# Interface edits in an antibody Fv designed against RecX

The target was the regulatory protein RecX from Xanthomonas.

Target sequence: MSDEETEVHRRQCEARYWLRQGYTDARSVALLQQLVAAKRGDQAAQDLRDEMREQWKSRRQWQKEQLL

Starting Fv, with VH and VL each numbered sequentially: VH: EVQLVQSGAEVKKPGESLKISCKGSGYSSKGVLIGWVRQMPGKGLEWMGDILLDYSVITYSEKFKVQVTISADKSISTAYLQWSSLKASDTAMYYCARETIGIGDQSAPGLDYWGQGTLVTVSS VL: DIVMTQTPLSLSVTPGQPASISCRSSQSLVDWDGNTFLHWYLQKPGQSPQLLIYKVSNRFSGVPDRFSGSGSGTDFTLKISRVEAEDVGVYYCSQSYAKPATFGQGTKVEIK

Predicted structure:
Amino acid sequence: MSDEETEVHRRQCEARYWLRQGYTDARSVALLQQLVAAKRGDQAAQDLRDEMREQWKSRRQWQKEQLL
Amino acid sequence: EVQLVQSGAEVKKPGESLKISCKGSGYSSKGVLIGWVRQMPGKGLEWMGDILLDYSVITYSEKFKVQVTISADKSISTAYLQWSSLKASDTAMYYCARETIGIGDQSAPGLDYWGQGTLVTVSS
Amino acid sequence: DIVMTQTPLSLSVTPGQPASISCRSSQSLVDWDGNTFLHWYLQKPGQSPQLLIYKVSNRFSGVPDRFSGSGSGTDFTLKISRVEAEDVGVYYCSQSYAKPATFGQGTKVEIK
Repeated sequence: MSDEETEVHRRQCEARYWLRQGYTDARSVALLQQLVAAKRGDQAAQDLRDEMREQWKSRRQWQKEQLL
Repeated sequence: EVQLVQSGAEVKKPGESLKISCKGSGYSSKGVLIGWVRQMPGKGLEWMGDILLDYSVITYSEKFKVQVTISADKSISTAYLQWSSLKASDTAMYYCARETIGIGDQSAPGLDYWGQGTLVTVSS
Repeated sequence: DIVMTQTPLSLSVTPGQPASISCRSSQSLVDWDGNTFLHWYLQKPGQSPQLLIYKVSNRFSGVPDRFSGSGSGTDFTLKISRVEAEDVGVYYCSQSYAKPATFGQGTKVEIK
């Protein structure tokens, strides 16, 4: 897997984690962006928000895969 | 049962510092925000700010951002609101209230449980 | 900041009669997950505010079914089908869509 493919997968997994924790709306994600920006900078916070928006749109697909 | 118990009424002079508390019980701190709401005598409700307990993420209303400090001690389920230098215009009732971020049916956005209020009187 | 406007600001009601309170937001309160973050609170005389209705139309635990909420986008309504003496107080709409959270000016409901 390329470094780019590995990074895409990591971002997808991180976004899905936060969505499962209940950060499913813009106001909740803004709280998360404050935390991420302080630790990893503004670009990482924006990238997470963008990915969370995309993963929210496709949530039916990957939520089915999270069986325990 | 969910309860928020605030510290008692305060009578202060201008220039003095003050820290009031809001102790929560009957819930996990996971996904919990504790917000502070001011009510000036005879007036409506004003949101001042909140703190996400899990990660200590603090958000202030711009109006209150330089006037107060919000903090928490998660180990004792307590949020704080403090002033370094009180003014007479700080005379008001101060409420804490809980909001949750959650998955599924257990989320009840909005301020679902409120403390009893702390009356702060600042007079010369 | 999102401005919340309530009408009327005062309401005098004969016991047993209906009451209706309007709330308008200066922008849509609908978030990307489809939820609308508009809530109603009652502050009875000498008491803390209490949550009545969350997300437009959901009654909070213990709230009697004579209270109902409706609306969409920017226009919302709280209805009390038959006002009782215990319903006296100030009603606030509030949004939690964006920070700072904001409240309407309040509607004082009293019995005549």

All structures and effects on binding were computational predictions, not measurements.

## Loops facing RecX W18 to L35

The first design combined VL D31R with VL Y97D and scored far below the starting Fv, which remained the parent, the best design so far. VL D31 had lain against RecX D25 and A26, hydrogen bonding to the A26 backbone, while VL Y97 had grazed RecX R27. Although both new charges looked complementary to the target, no reliable pose emerged. Losing the hydrogen bond may have outweighed any electrostatic benefit.

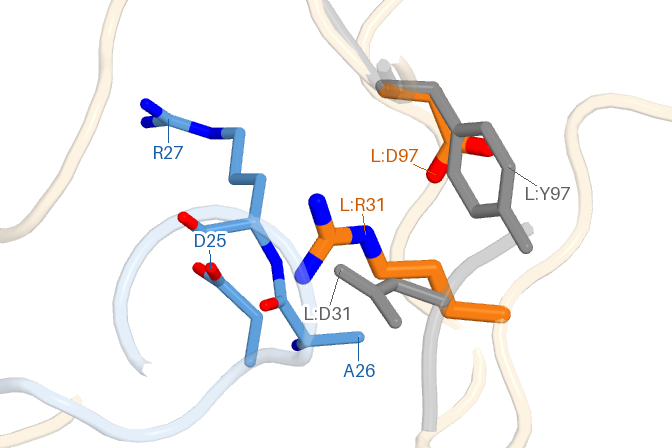
VL D31R and VL Y97D, laid onto the parent's pose near RecX D25, A26 and R27, with old side chains gray, new ones orange and target residues blue. Here and below, any dashes link polar atoms that lie close in one sampled model; some don't hold up in repeat predictions, and the text doesn't count them.

VH Y55F with VH I103L scored below the parent. VH Y55 had rested against RecX W18 and L35, and VH I103 against RecX Q21. The edits only removed a hydroxyl and moved a side-chain branch, but the complex could not be modelled with confidence, so the cause was unclear.

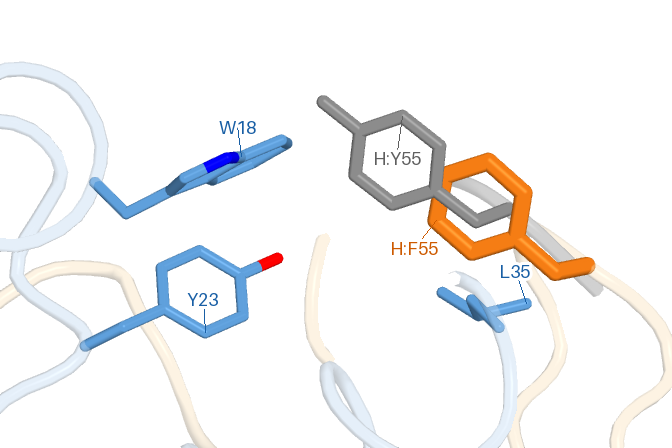
VH Y55F beside RecX W18, Y23 and L35.

Pairing VH L52I with VL D31P gave a score far below the parent's. VH L52 had contacted RecX L31, and the variant had no dependable pose. Proline cannot reproduce the aspartate's hydrogen bond to RecX A26 and may have distorted CDR-L1, although the isoleucine could also have fitted poorly.

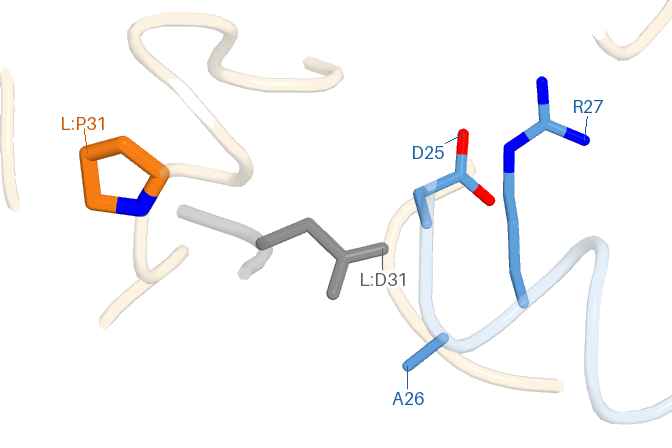
VL D31P, superimposed on the parent's pose, with RecX D25, A26 and R27.

The design carrying VH G102R and VL S96T scored far below the parent. VH G102 had made glancing contact with RecX Q21 and G22, and the VL S96 backbone had hydrogen bonded to RecX R27. The new contacts were uncertain, but both edits added bulk close to the target and either might have crowded it.

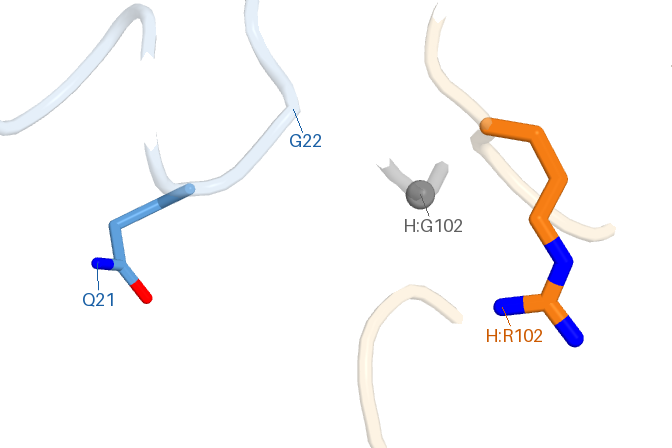
VH G102R next to RecX Q21 and G22.

VL Y97W, made alone, scored far below the parent and left the binding mode unresolved. The tyrosine's marginal contact with RecX R27 did not explain so large a drop. It may have helped to shape CDR-L3 in a way the larger indole could not.

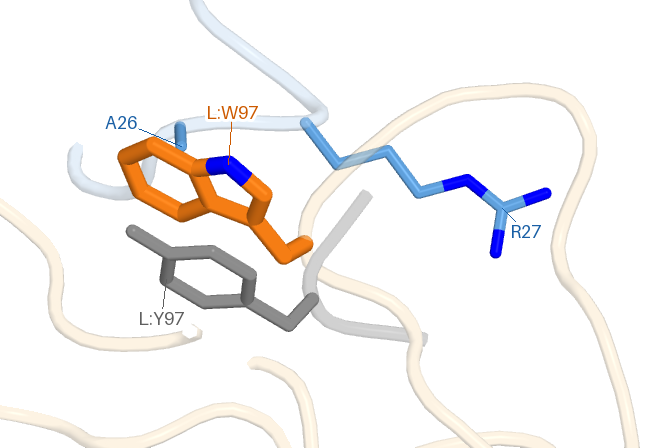
VL Y97W with RecX A26 and R27.

VH Y55L together with VH I103P scored above the parent and replaced it. VH L55 kept the tyrosine's contacts with RecX W18 and L35, suggesting that this hydrophobic patch did not need an aromatic partner. VH P103 only skimmed RecX R20, Q21 and G22, where isoleucine had packed against Q21, and VL D33 gained a hydrogen bond to RecX T24. Proline may have steadied CDR-H3, but neither edit was tested alone.

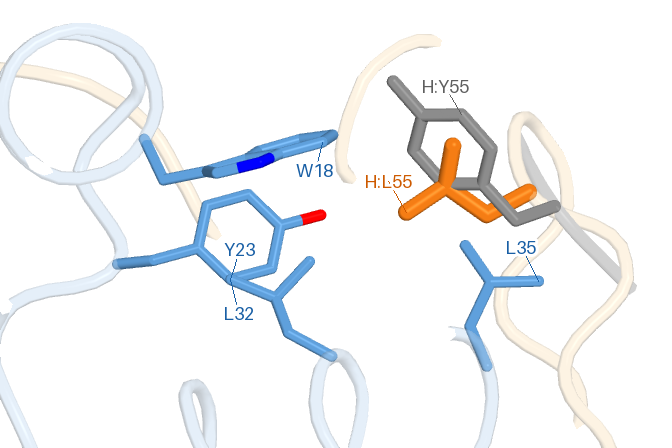
VH Y55L among RecX W18, Y23, L32 and L35.

## Contacts around RecX G22 to S28

On this new parent, VL D33E and VL Y97R produced a design that scored far below it. VL D33 had hydrogen bonded to RecX T24 and contacted W56, close to the like-charged RecX D25. With no trustworthy pose, the reasons could only be inferred: glutamate kept the charge but lengthened the reach, and arginine put a positive charge near RecX R27.

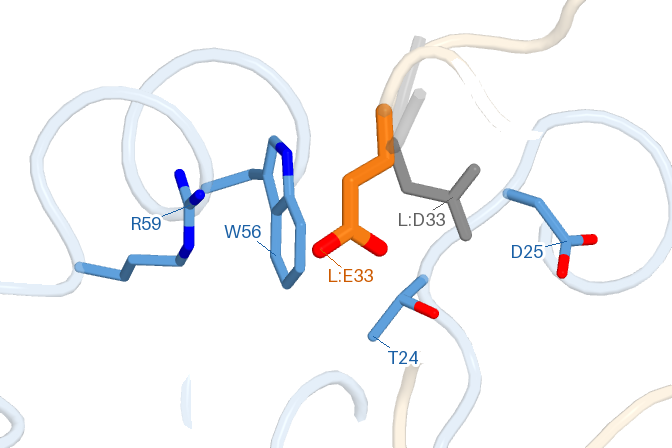
VL D33E, placed on the parent's pose, with RecX T24, D25 and W56.

VH I101L plus VL F37Y scored far below the parent. VH I101 had fitted against RecX G22, Y23 and S28, and VL F37 against RecX D25. The variant could not be placed reliably. Either the altered branching or the added hydroxyl might have disturbed a close fit on this target loop.

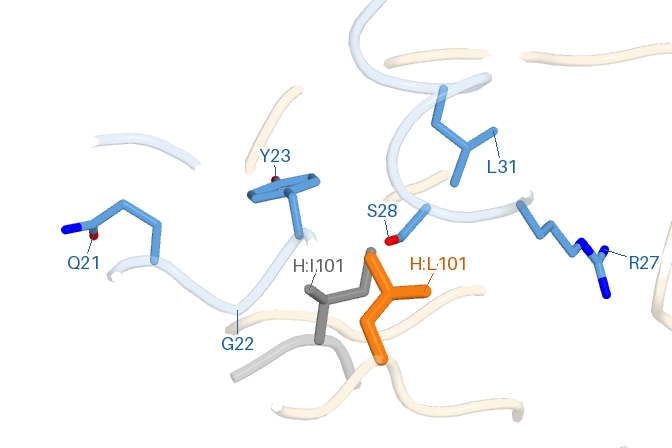
VH I101L with nearby RecX residues, including G22, Y23 and S28.

With VH E99Q and VH G102Q, the score fell far below the parent's. VH E99 had formed a salt bridge with RecX R27, which a neutral glutamine cannot make, and no convincing pose remained. The lost charge was a plausible cause, though inseparable from the replacement of the glycine beside RecX Q21 and G22.

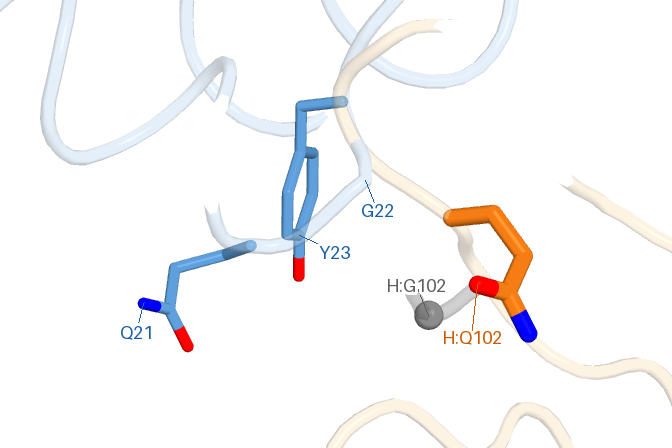
VH G102Q, overlaid on the parent's pose, with RecX Q21, G22 and Y23.

The adjacent edits VH G102K and VH P103F scored far below the parent. Both original residues had lightly touched RecX Q21 and G22; the lysine brushed only G22, and the phenylalanine found no consistent partner. The pose shifted, and VL D33 lost both its hydrogen bond and its packing with RecX T24. Bulk in CDR-H3 thus appeared to disturb contacts made by the other chain.

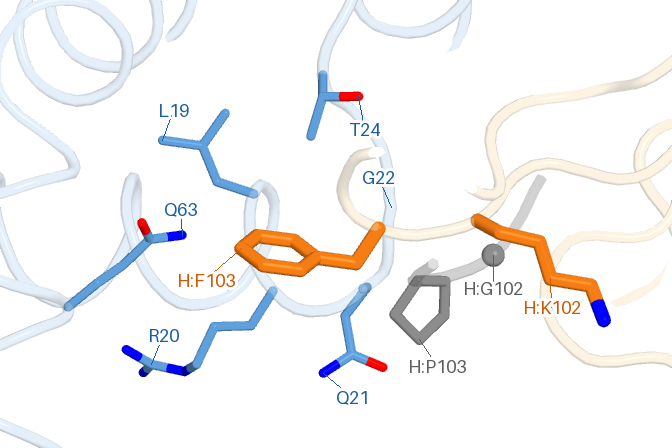
VH G102K and VH P103F near RecX R20, Q21, G22 and T24.

## CDR-L1 and the flanks of the interface

VH I58A combined with VL D33S scored below the parent. The backbone hydrogen bond from VH position 58 to RecX Q34 disappeared. VL S33 hydrogen bonded to the RecX T24 backbone and contacted D25, but lacked the aspartate's contact with RecX W56, and VL D31 no longer packed against RecX D25. Any relief of charge repulsion apparently failed to offset these losses.

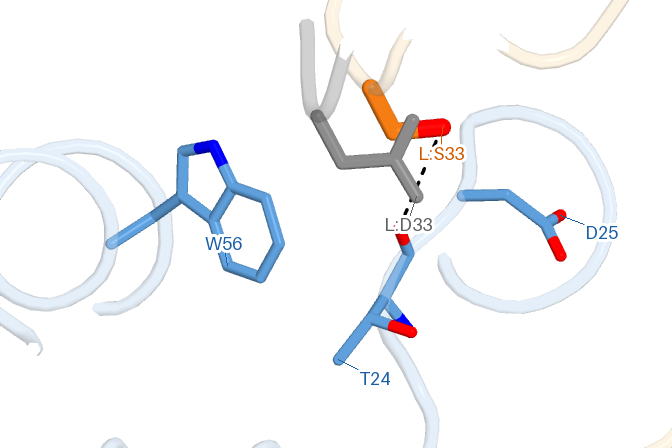
VL D33S with RecX T24, D25 and W56.

A design with VH P103Q and VL Y97E scored far below the parent and had no well-defined pose. The old residues had made only light contacts, the proline with RecX R20 to G22 and the tyrosine with RecX R27. Changes in loop shape were therefore a possible explanation, and an acid near RecX R27 did not compensate.

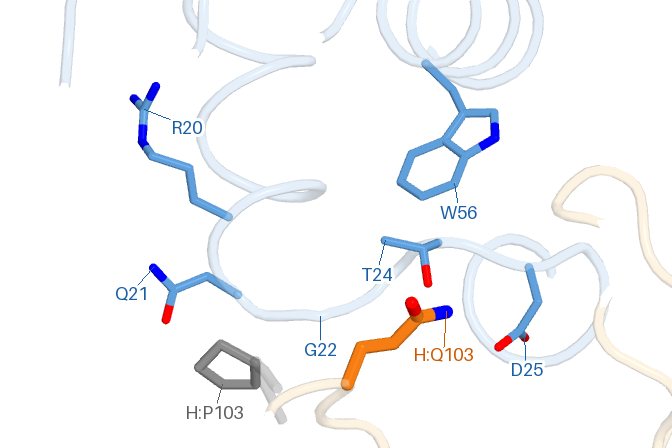
VH P103Q, set onto the parent's pose, with RecX residues including R20, Q21 and G22.

VH P103Y and VL W32M together scored far below the parent. Whereas VH P103 was peripheral, VL W32 had covered RecX T24, D25, A26, V29, M52 and R53, with a backbone hydrogen bond to RecX W56. The variant's contacts could not be assigned. Methionine probably could not replace the broad indole surface, although the loss of proline may also have contributed.

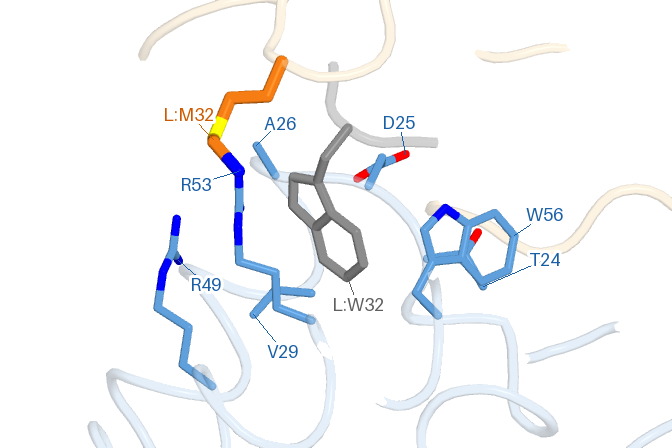
VL W32M amid RecX residues including T24, D25, V29, R53 and W56.

## Residues near RecX R27 and L31

The single edit VL K99S scored above the parent and was carried forward. The lysine had only grazed RecX L31, and the serine made no persistent target contact. Elsewhere, however, VH D50 gained a salt bridge with RecX R27. Removing a nearby positive charge may have freed the aspartate to pair with the target arginine.

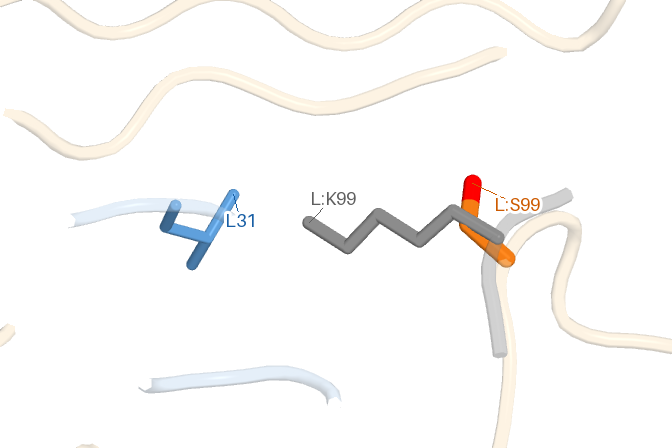
VL K99S beside RecX L31.

Adding VH A108L and VL F37Y gave a design that scored above this parent, and both edits were kept. VH A108 had made no regular target contact, whereas leucine just reached RecX D25, R27 and S28. VL Y37 lay against RecX D25 as phenylalanine had, while VH V57 lost a contact with RecX L35. Leucine may have filled spare room, but its contribution was not isolated. The tolerance of VL Y37 here pointed to VH I101L as the likelier problem in the earlier pairing, though the parents differed.

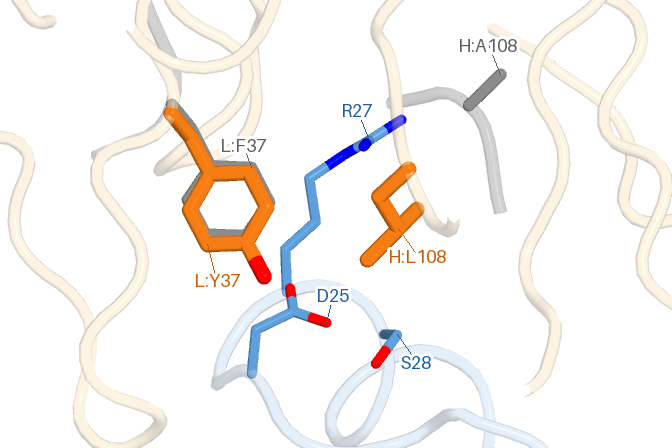
VL F37Y and VH A108L with RecX D25, R27 and S28.

## The whole interface

The best design overall carried VH Y55L, I103P and A108L with VL F37Y and K99S. It scored far above the starting Fv, and its interface was predicted with moderate confidence.

Final sequence: VH: EVQLVQSGAEVKKPGESLKISCKGSGYSSKGVLIGWVRQMPGKGLEWMGDILLDLSVITYSEKFKVQVTISADKSISTAYLQWSSLKASDTAMYYCARETIGPGDQSLPGLDYWGQGTLVTVSS VL: DIVMTQTPLSLSVTPGQPASISCRSSQSLVDWDGNTYLHWYLQKPGQSPQLLIYKVSNRFSGVPDRFSGSGSGTDFTLKISRVEAEDVGVYYCSQSYASPATFGQGTKVEIK

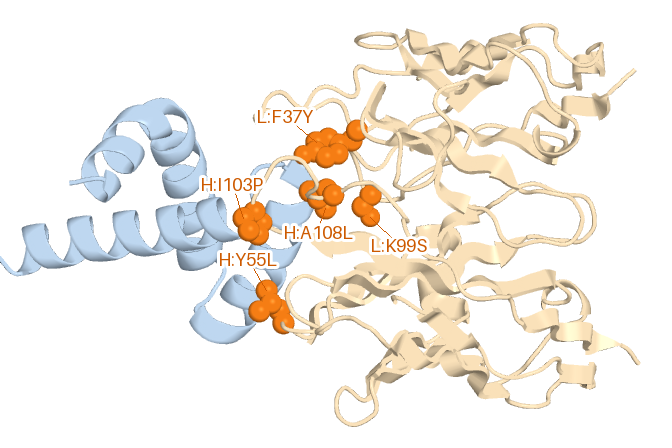
The final complex, with RecX pale blue, the Fv pale orange and side chains that differ from the start shown as orange spheres.

The predictions favored a binder that met RecX R27 with acids at VH 50 and 99, with serine preferred to lysine at VL 99. Aliphatic side chains carried much of the heavy-chain packing: VH L33, L52 and V57 around RecX L31, VH L55 on RecX W18 and L35, and VH I101 on RecX G22, Y23 and S28. VH K30 added a hydrogen bond to RecX Q21. In CDR-L1, the favored arrangement was a broad tryptophan at VL 32, an aromatic ring at VL 37, and hydrogen-bonding aspartates at VL 31 and 33, despite their closeness to RecX D25.

The predictions disfavored replacing VH G102 or VL Y97, putting glutamine or an aromatic residue in place of VH P103, and giving up the CDR-L1 aspartates to improve apparent charge matching. Most of these cautions rested on paired edits, with only VL Y97W shown to lower the score on its own.